Scientist: The target is the archaeal 30S ribosomal protein S17e: MGKAVPKNVKTRAGILLQVKPELFGAEFEKNKQALGTLGIPFSKTVRNLVTGYITREVKKKANKEKRQQAAKKPVVA

The starting nanobody, numbered sequentially along the chain, is: QVQLVESGGGLVQAGGSLRLSCAASGSTAGLLSMGWYRQAPGKERELVAAINRGGSALYADSVKGRFTISRDNAKNTVYLQMNSLKPEDTAVYYCNFLFIDLDSPEFKLTLYWGKGTPVTVSS

Folding the sequences together gives this model.
């Protein structure tokens, strides 16, 4: 495996957010159910870890967008 | 390569029914799940229903009790039975198929989308 980076929770969560960004939101239990609809053969432990990371990343993006919108305060005619 | 062909859309009066179909051509090795999304004009695409290879289904709250997703594994086809249609169901409906490469040491997902089939529900 000289070329491949070992898969981990962060990498898997990132790929899922890239492939199905509309599937996930800010609620852990909803994200867990949504991930389950994909049928990926994760262990329960890995599934929960991936779900948690996805949820954290969605929350971080939403909070960053709110701060950016407030900071810009555009002047609209 | 996999190509998705949707059918079954069209114009229907409120209260009516439509059945959407989406069939995959090509290899289906690694197929994990199939789903239906919709996008109304000026709105973001949203999940309508999804079904995994084991037959477990998830529905958007707005369609529960009215829509049923099902699959035919022999034909590599997913269906969406839409009953009690409302004008707010008007959208372009897209299917997608999600594949995983189980033989790769890397976590690799491939997502295919259909071209979309318009559904118009008139009052």
């Amino acid at each position: 495996m000289g070329k491949a980076v070992p898969k981990n929770v962060k990498t898997r969560a990132g790929i899922l957010l890239q492939v199905k960004p509309e599937l996930f939101g800010a609620e852990f239990e909803k994200n867990k159910q949504a991930l389950g609809t994909l049928g990926i053969p994760f262990s329960k432990t890995v599934r929960n870890l991936v779900t948690g990371y996805i949820t954290r990343e969605v929350k971080k993006k939403a909070n960053k967008e709110k701060r950016q919108q407030a900071a810009k305060k555009p002047v609209v005619a | 390569q996999v190509q998705l062909v949707e059918s079954g859309g069209g114009l229907v009066q409120a209260g009516g029914s439509l059945r959407l179909s989406c069939a995959a051509s090509g290899s289906t090795a690694g197929l994990l799940s199939m789903g239906w999304y919709r996008q109304a004009p000026g709105k973001e695409r949203e999940l309508v229903a999804a079904i995994n290879r084991g037959g477990s289904a998830l529905y958007a709250d707005s369609v529960k009790g009215r829509f049923t997703i099902s699959r035919d594994n022999a034909k590599n086809t997913v269906y969406l039975q839409m009953n009690s249609l409302k004008p707010e169901d008007t959208a372009v409906y897209y299917c997608n198929f999600l594949f995983i490469d189980l033989d790769s040491p890397e976590f690799k997902l491939t997502l295919y989308w259909g071209k979309g089939t318009p559904v118009t529900v008139s009052s």

Colleague: The structures and binding outcomes are all computational estimates, and none has been measured.

Scientist: What does I51→L/L109→G do to the nanobody?

Colleague: I51 in CDR2 only grazes target T37, while L109 in CDR3 rests on target I15 and L16. Predicted binding is weaker, and the mutant has no reliable pose. Glycine removes a hydrophobic side chain and loosens the loop, a plausible cause, though I51→L may contribute.

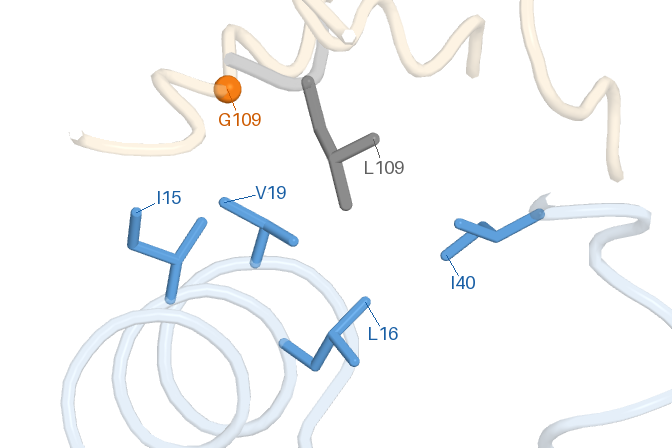
L109→G near target I15, L16, V19 and I40, with the old side chain gray, the new residue orange and the target blue. Throughout, dashed lines are the polar contacts of just the one model drawn; the description keeps to bonds found in a majority of the models.

Scientist: And L58→V/F107→L?

Colleague: L58 in CDR2 lies against target T37, and F107 in CDR3 covers target R12, I15, I40 and F42. This mutant ranks lower, with no dependable placement. Both side chains shrink, so packing may suffer, but the pair doesn't reveal which matters.

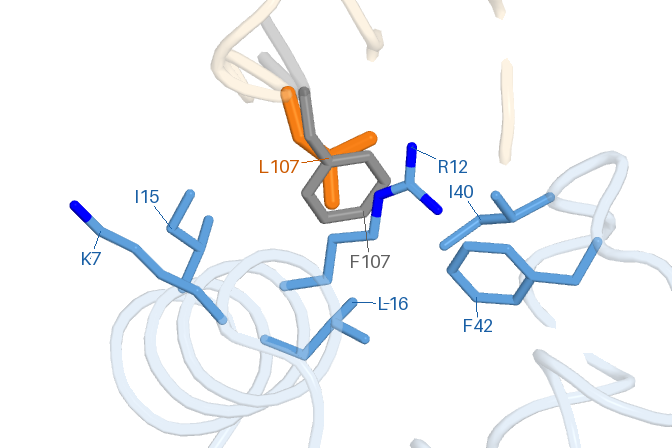
F107→L with target K7, R12, I15, L16, I40 and F42.

Scientist: What about N52→T/L109→I?

Colleague: N52 in CDR2 hydrogen-bonds to the backbone of target G36 and touches G39, and L109 still sits on target I15 and L16. The pair is expected to hurt, and the pose is again uncertain. Threonine may not reach that backbone, or isoleucine's earlier branch may fit poorly.

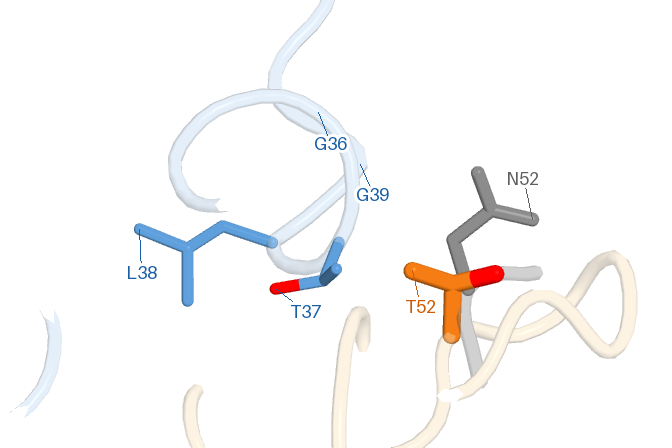
N52→T beside target G36, T37, L38 and G39.

Scientist: How does I100→R/L111→E fare, both in CDR3?

Colleague: I100 has no consistent target contact, and L111 leans on target V19 and K20. Predicted affinity is higher, so this becomes the working design. E111 keeps both contacts and adds a salt bridge to K20, while R100 stays unengaged. Pairing with the lysine's positive charge is the likely gain, although the mutations aren't separated.

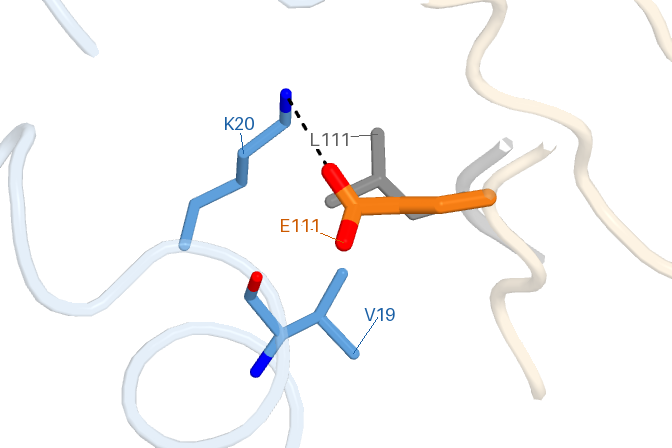
L111→E next to target V19 and K20.

Scientist: From there, L58→I/N96→Q?

Colleague: L58 touches target T37, and N96, at the base of CDR3, hydrogen-bonds to target K20. The mutations are predicted to diminish binding. I58 and Q96 keep those same partners, so the contacts don't explain the drop.

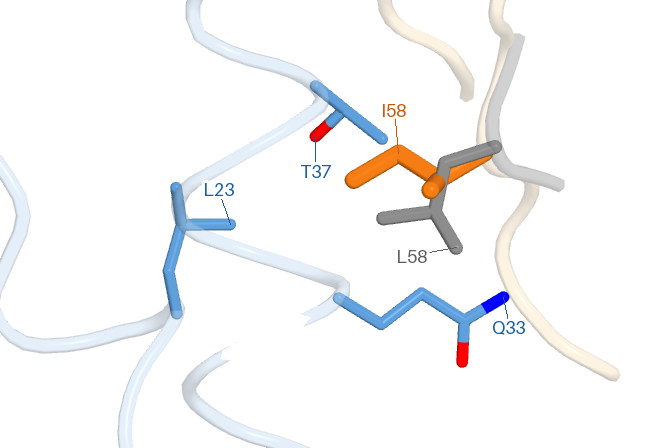
L58→I with target L23, Q33 and T37.

Scientist: What happens with S33→F/S56→T?

Colleague: S33 in CDR1 sits against target L38, and S56 in CDR2 makes no lasting contact. Predicted binding is about unchanged, and the working design stays. F33 spreads over target K20, T37 and L38, T56 brushes T37, and F107 gains target L16. But the nanobody's L98 leaves L38 and E111 loses its packing on K20, so gains and losses may cancel.

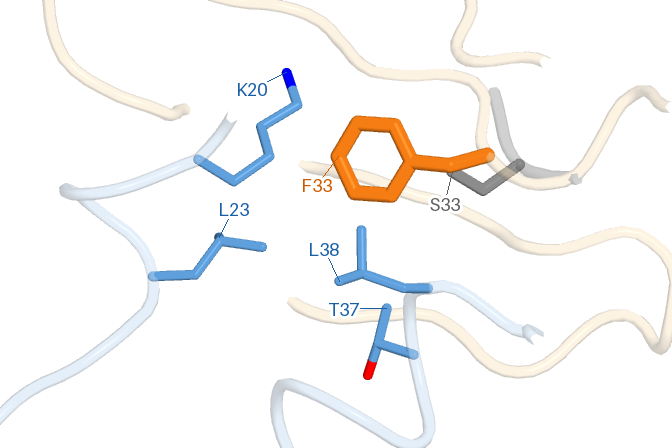
S33→F among target K20, L23, T37 and L38.

Scientist: And S33→G/L98→M?

Colleague: S33 and CDR3's L98 both contact target L38. The mutant ranks lower. G33 barely reaches target T37 and L38, while M98 touches L38 and K20. The nanobody's N52 gains packing and a backbone hydrogen bond with T37, and F107 gains target L16, but framework Y37 loses a hydrogen bond to target E22. That loss and the missing serine side chain may outweigh the additions.

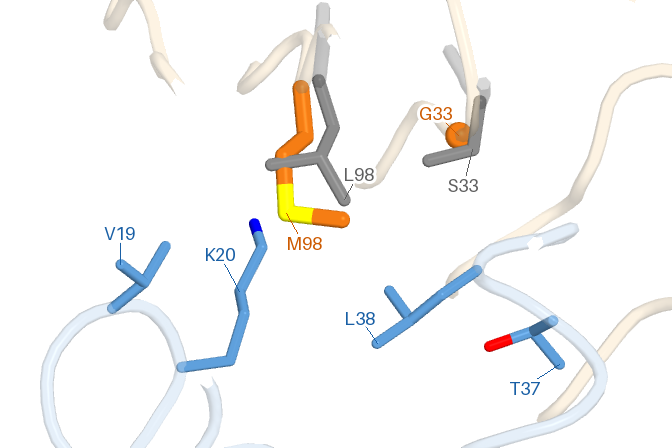
L98→M/S33→G with target V19, K20, T37 and L38.

Scientist: Suppose we take S33→W/E111→W.

Colleague: Those replace the serine on target L38 and the glutamate that touches target V19 and pairs with K20. Predicted affinity is much lower, with no trustworthy pose. Tryptophan cannot form the salt bridge, and two such large rings may be hard to accommodate.

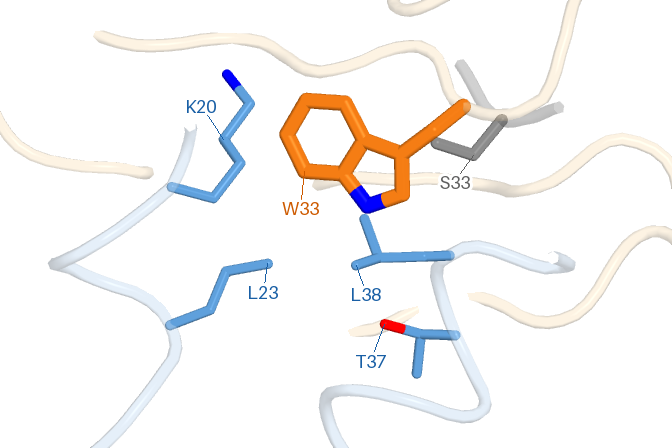
S33→W near target K20, L23, T37 and L38.

Scientist: What about L32→S alone?

Colleague: L32 in CDR1 rests on target I40. The mutation is predicted to boost binding and joins the working design. S32 hydrogen-bonds to the backbone of target L38, and S33 gains a bond to the backbone of target T37. N52 now packs against T37, and R100 against target P41. A small polar residue probably lets CDR1 settle against the exposed backbone there.

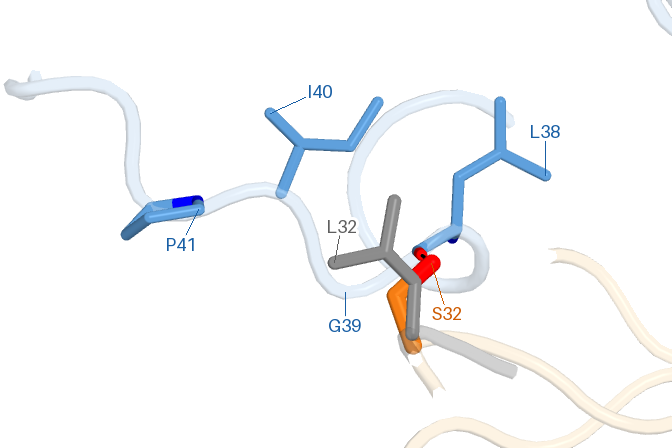
L32→S beside target L38, G39, I40 and P41.

Scientist: Then L58→K/F107→W?

Colleague: L58 now touches target Q33, A34 and T37, and F107 covers target R12, I15, L16, I40 and F42. Predicted binding is far weaker. W107 keeps all those partners, but K58 retains only A34, and the nanobody's Y37 loses its bond to target E22. Lysine may suit that spot poorly, or the larger ring may shift the fit.

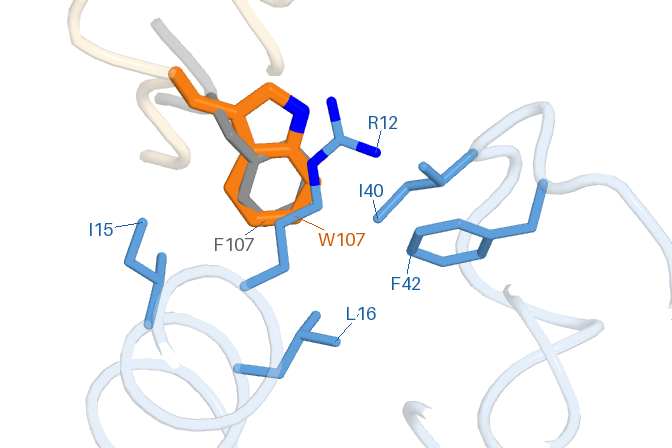
F107→W against target R12, I15, L16, I40 and F42.

Scientist: How about S56→Y/N96→Q?

Colleague: S56 skims target T37, and N96 bonds to target K20. This ranks far lower. Y56 lies on target G36 and Q96 still reaches K20, but S33 loses its bond to the T37 backbone and L109 comes off target I15. The larger side chains may nudge the nanobody out of position.

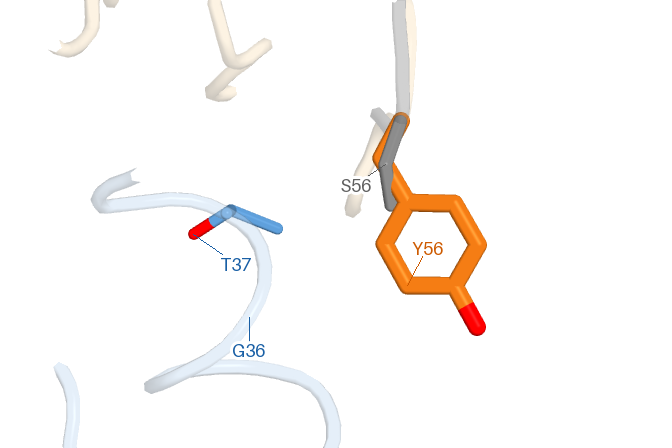
S56→Y by target G36 and T37.

Scientist: What do you expect from S33→L/E111→V?

Colleague: S33 bonds to the backbone of target T37 and touches L38, while E111 contacts target V19 and pairs with K20. The mutations are expected to hurt badly, and no convincing pose emerges. Neither hydrophobic side chain can supply the polar interaction it replaces, which may be why.

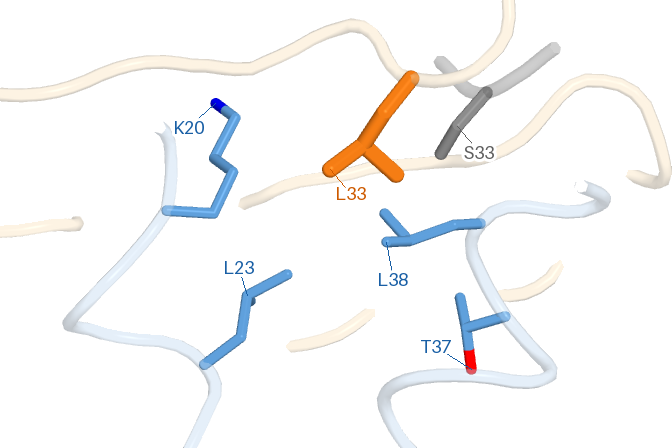
S33→L with target K20, L23, T37 and L38.

Scientist: And L58→K/N96→K?

Colleague: L58 lies on target Q33, A34 and T37, and N96 has its bond to target K20. Predicted affinity is much lower, and the placement is unreliable. Lysine at 96 cannot accept that hydrogen bond and would probably repel K20, though K58 could share the blame.

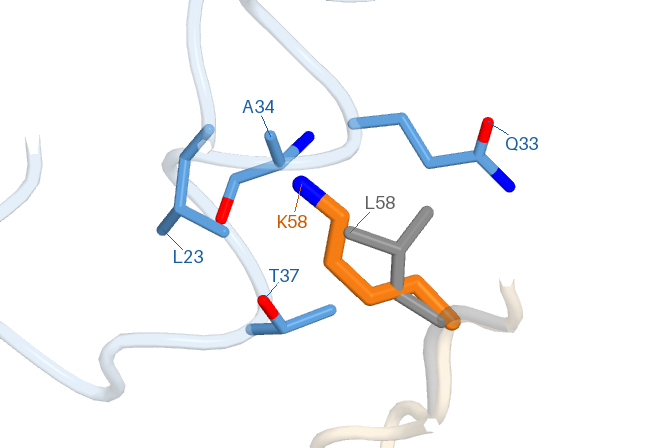
L58→K overlaid on the working design's pose, with target L23, Q33, A34 and T37.

Scientist: What does R53→L/F107→L give?

Colleague: R53 in CDR2 has no steady partner, and F107 covers target R12, I15, L16, I40 and F42. Predicted binding is stronger, so both mutations enter the working design. L107 keeps every partner except F42, L53 stays off the target, and L58 loses target T37. These contacts don't explain the gain. F107→L also appeared in a lower-ranking mutant with L58→V, so its companion or the surrounding design evidently matters.

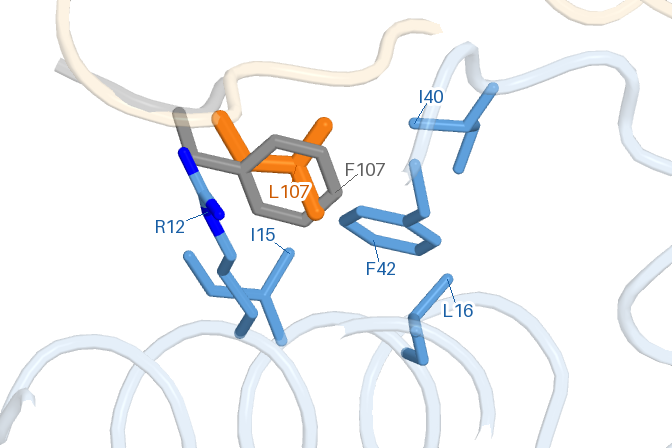
F107→L against target R12, I15, L16, I40 and F42.

Scientist: Now S56→K/E111→R?

Colleague: S56 lightly touches target G36 and T37, and E111 rests on target V19 while pairing with K20. The mutations are predicted to diminish binding sharply. K56 contacts G36. R111 packs on V19 and K20, bonds to the V19 backbone and forms a salt bridge with target E22, but it puts positive charge close to K20. Trading attraction for repulsion there plausibly outweighs the new bonds.

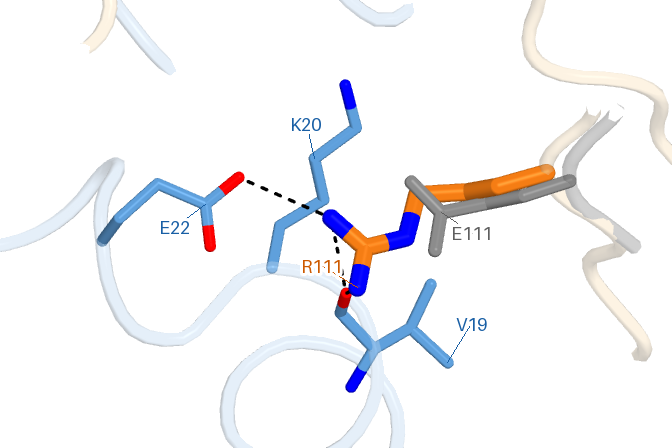
E111→R among target V19, K20 and E22.

Scientist: What about S56→D/L58→E?

Colleague: S56 grazes target G36 and T37, and L58 sits on target A34. The mutant ranks much lower. D56 only brushes T37, and E58 only Q33 and T37. Elsewhere, S32 swaps packing on target G39 for a bond to its backbone, R100 reaches target I40, and target E22 gains a salt bridge with the nanobody's R45 but loses its bond to Y37. The new acids find no positive partner, so shedding water near this uncharged surface may cost more than it returns.

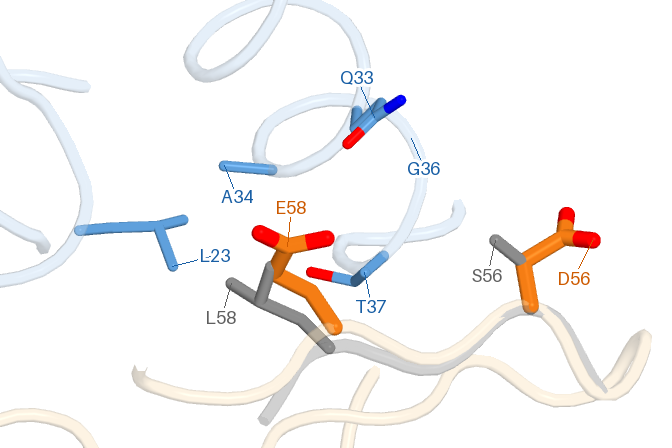
L58→E/S56→D with target L23, Q33, A34, G36 and T37.

Scientist: And S33→E by itself?

Colleague: The serine bonds to the backbone of target T37 and touches L38. Predicted binding is far weaker, with no credible pose. Glutamate probably cannot replace the hydroxyl as a hydrogen-bond donor, and it brings charge up against a hydrophobic leucine. Size alone seems an unlikely explanation, since phenylalanine was tolerated in an earlier design.

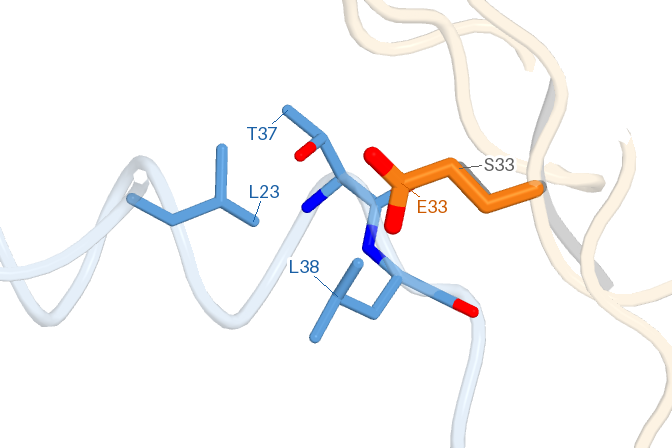
S33→E overlaid on the working design's pose, near target L23, T37 and L38.

Scientist: How does L107→K do?

Colleague: L107 nestles against target R12, I15, L16 and I40. Predicted affinity is much lower. K107 barely touches R12 and leaves the other three, and the nanobody's Y37 loses its bond to target E22. A positive charge likely suits neither the hydrophobic patch nor the neighboring arginine.

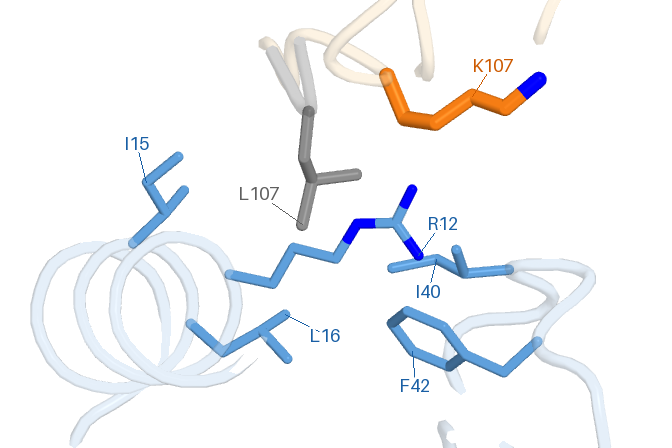
L107→K with target R12, I15, L16, I40 and F42.

Scientist: Which design ranks highest overall?

Colleague: The one carrying L32→S/R53→L/I100→R/F107→L/L111→E. Its predicted binding is far stronger than the starting nanobody's, though the modelled interface is only moderately confident.

Its sequence is: QVQLVESGGGLVQAGGSLRLSCAASGSTAGLSSMGWYRQAPGKERELVAAINLGGSALYADSVKGRFTISRDNAKNTVYLQMNSLKPEDTAVYYCNFLFRDLDSPELKLTEYWGKGTPVTVSS

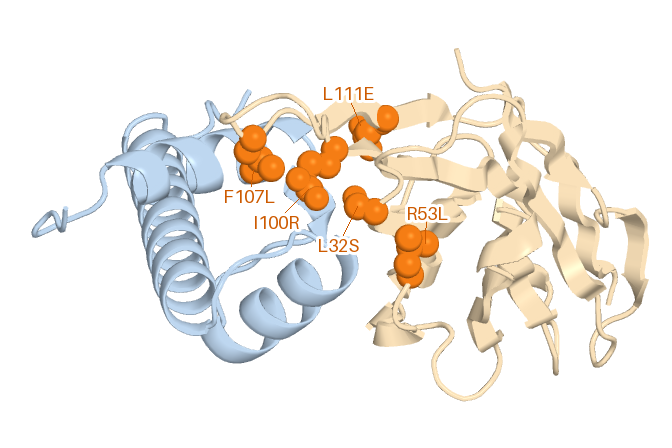
The final complex, with the target pale blue, the nanobody pale orange and the side chains that differ from the start as orange spheres.

Scientist: So what does this target want from a binder?

Colleague: The predictions favor three features. One is hydrophobic coverage of target I15, L16, V19 and I40, supplied by the nanobody's L107 and L109. Nearby, its L98 covers target L38, L47 meets L23 and L58 meets A34.

Another is a set of polar partners for target K20: a negative charge at nanobody position 111, plus hydrogen bonds from N96 and Y37. Y37 also bonds to target E22, and every mutant seen to lose that bond ranks lower.

The third is small polar side chains along the target backbone from G36 to L38, as provided by S32, S33 and N52.

The predictions disfavor lysine at nanobody position 107 and glutamate at 33, each tested alone. Paired mutations give less certain warnings against positive charge facing target K20, giving up E111, charged residues at 56 or 58, and replacing L109. Extra contacts alone don't raise predicted affinity, so each side chain should be chosen for the chemistry of the surface it faces.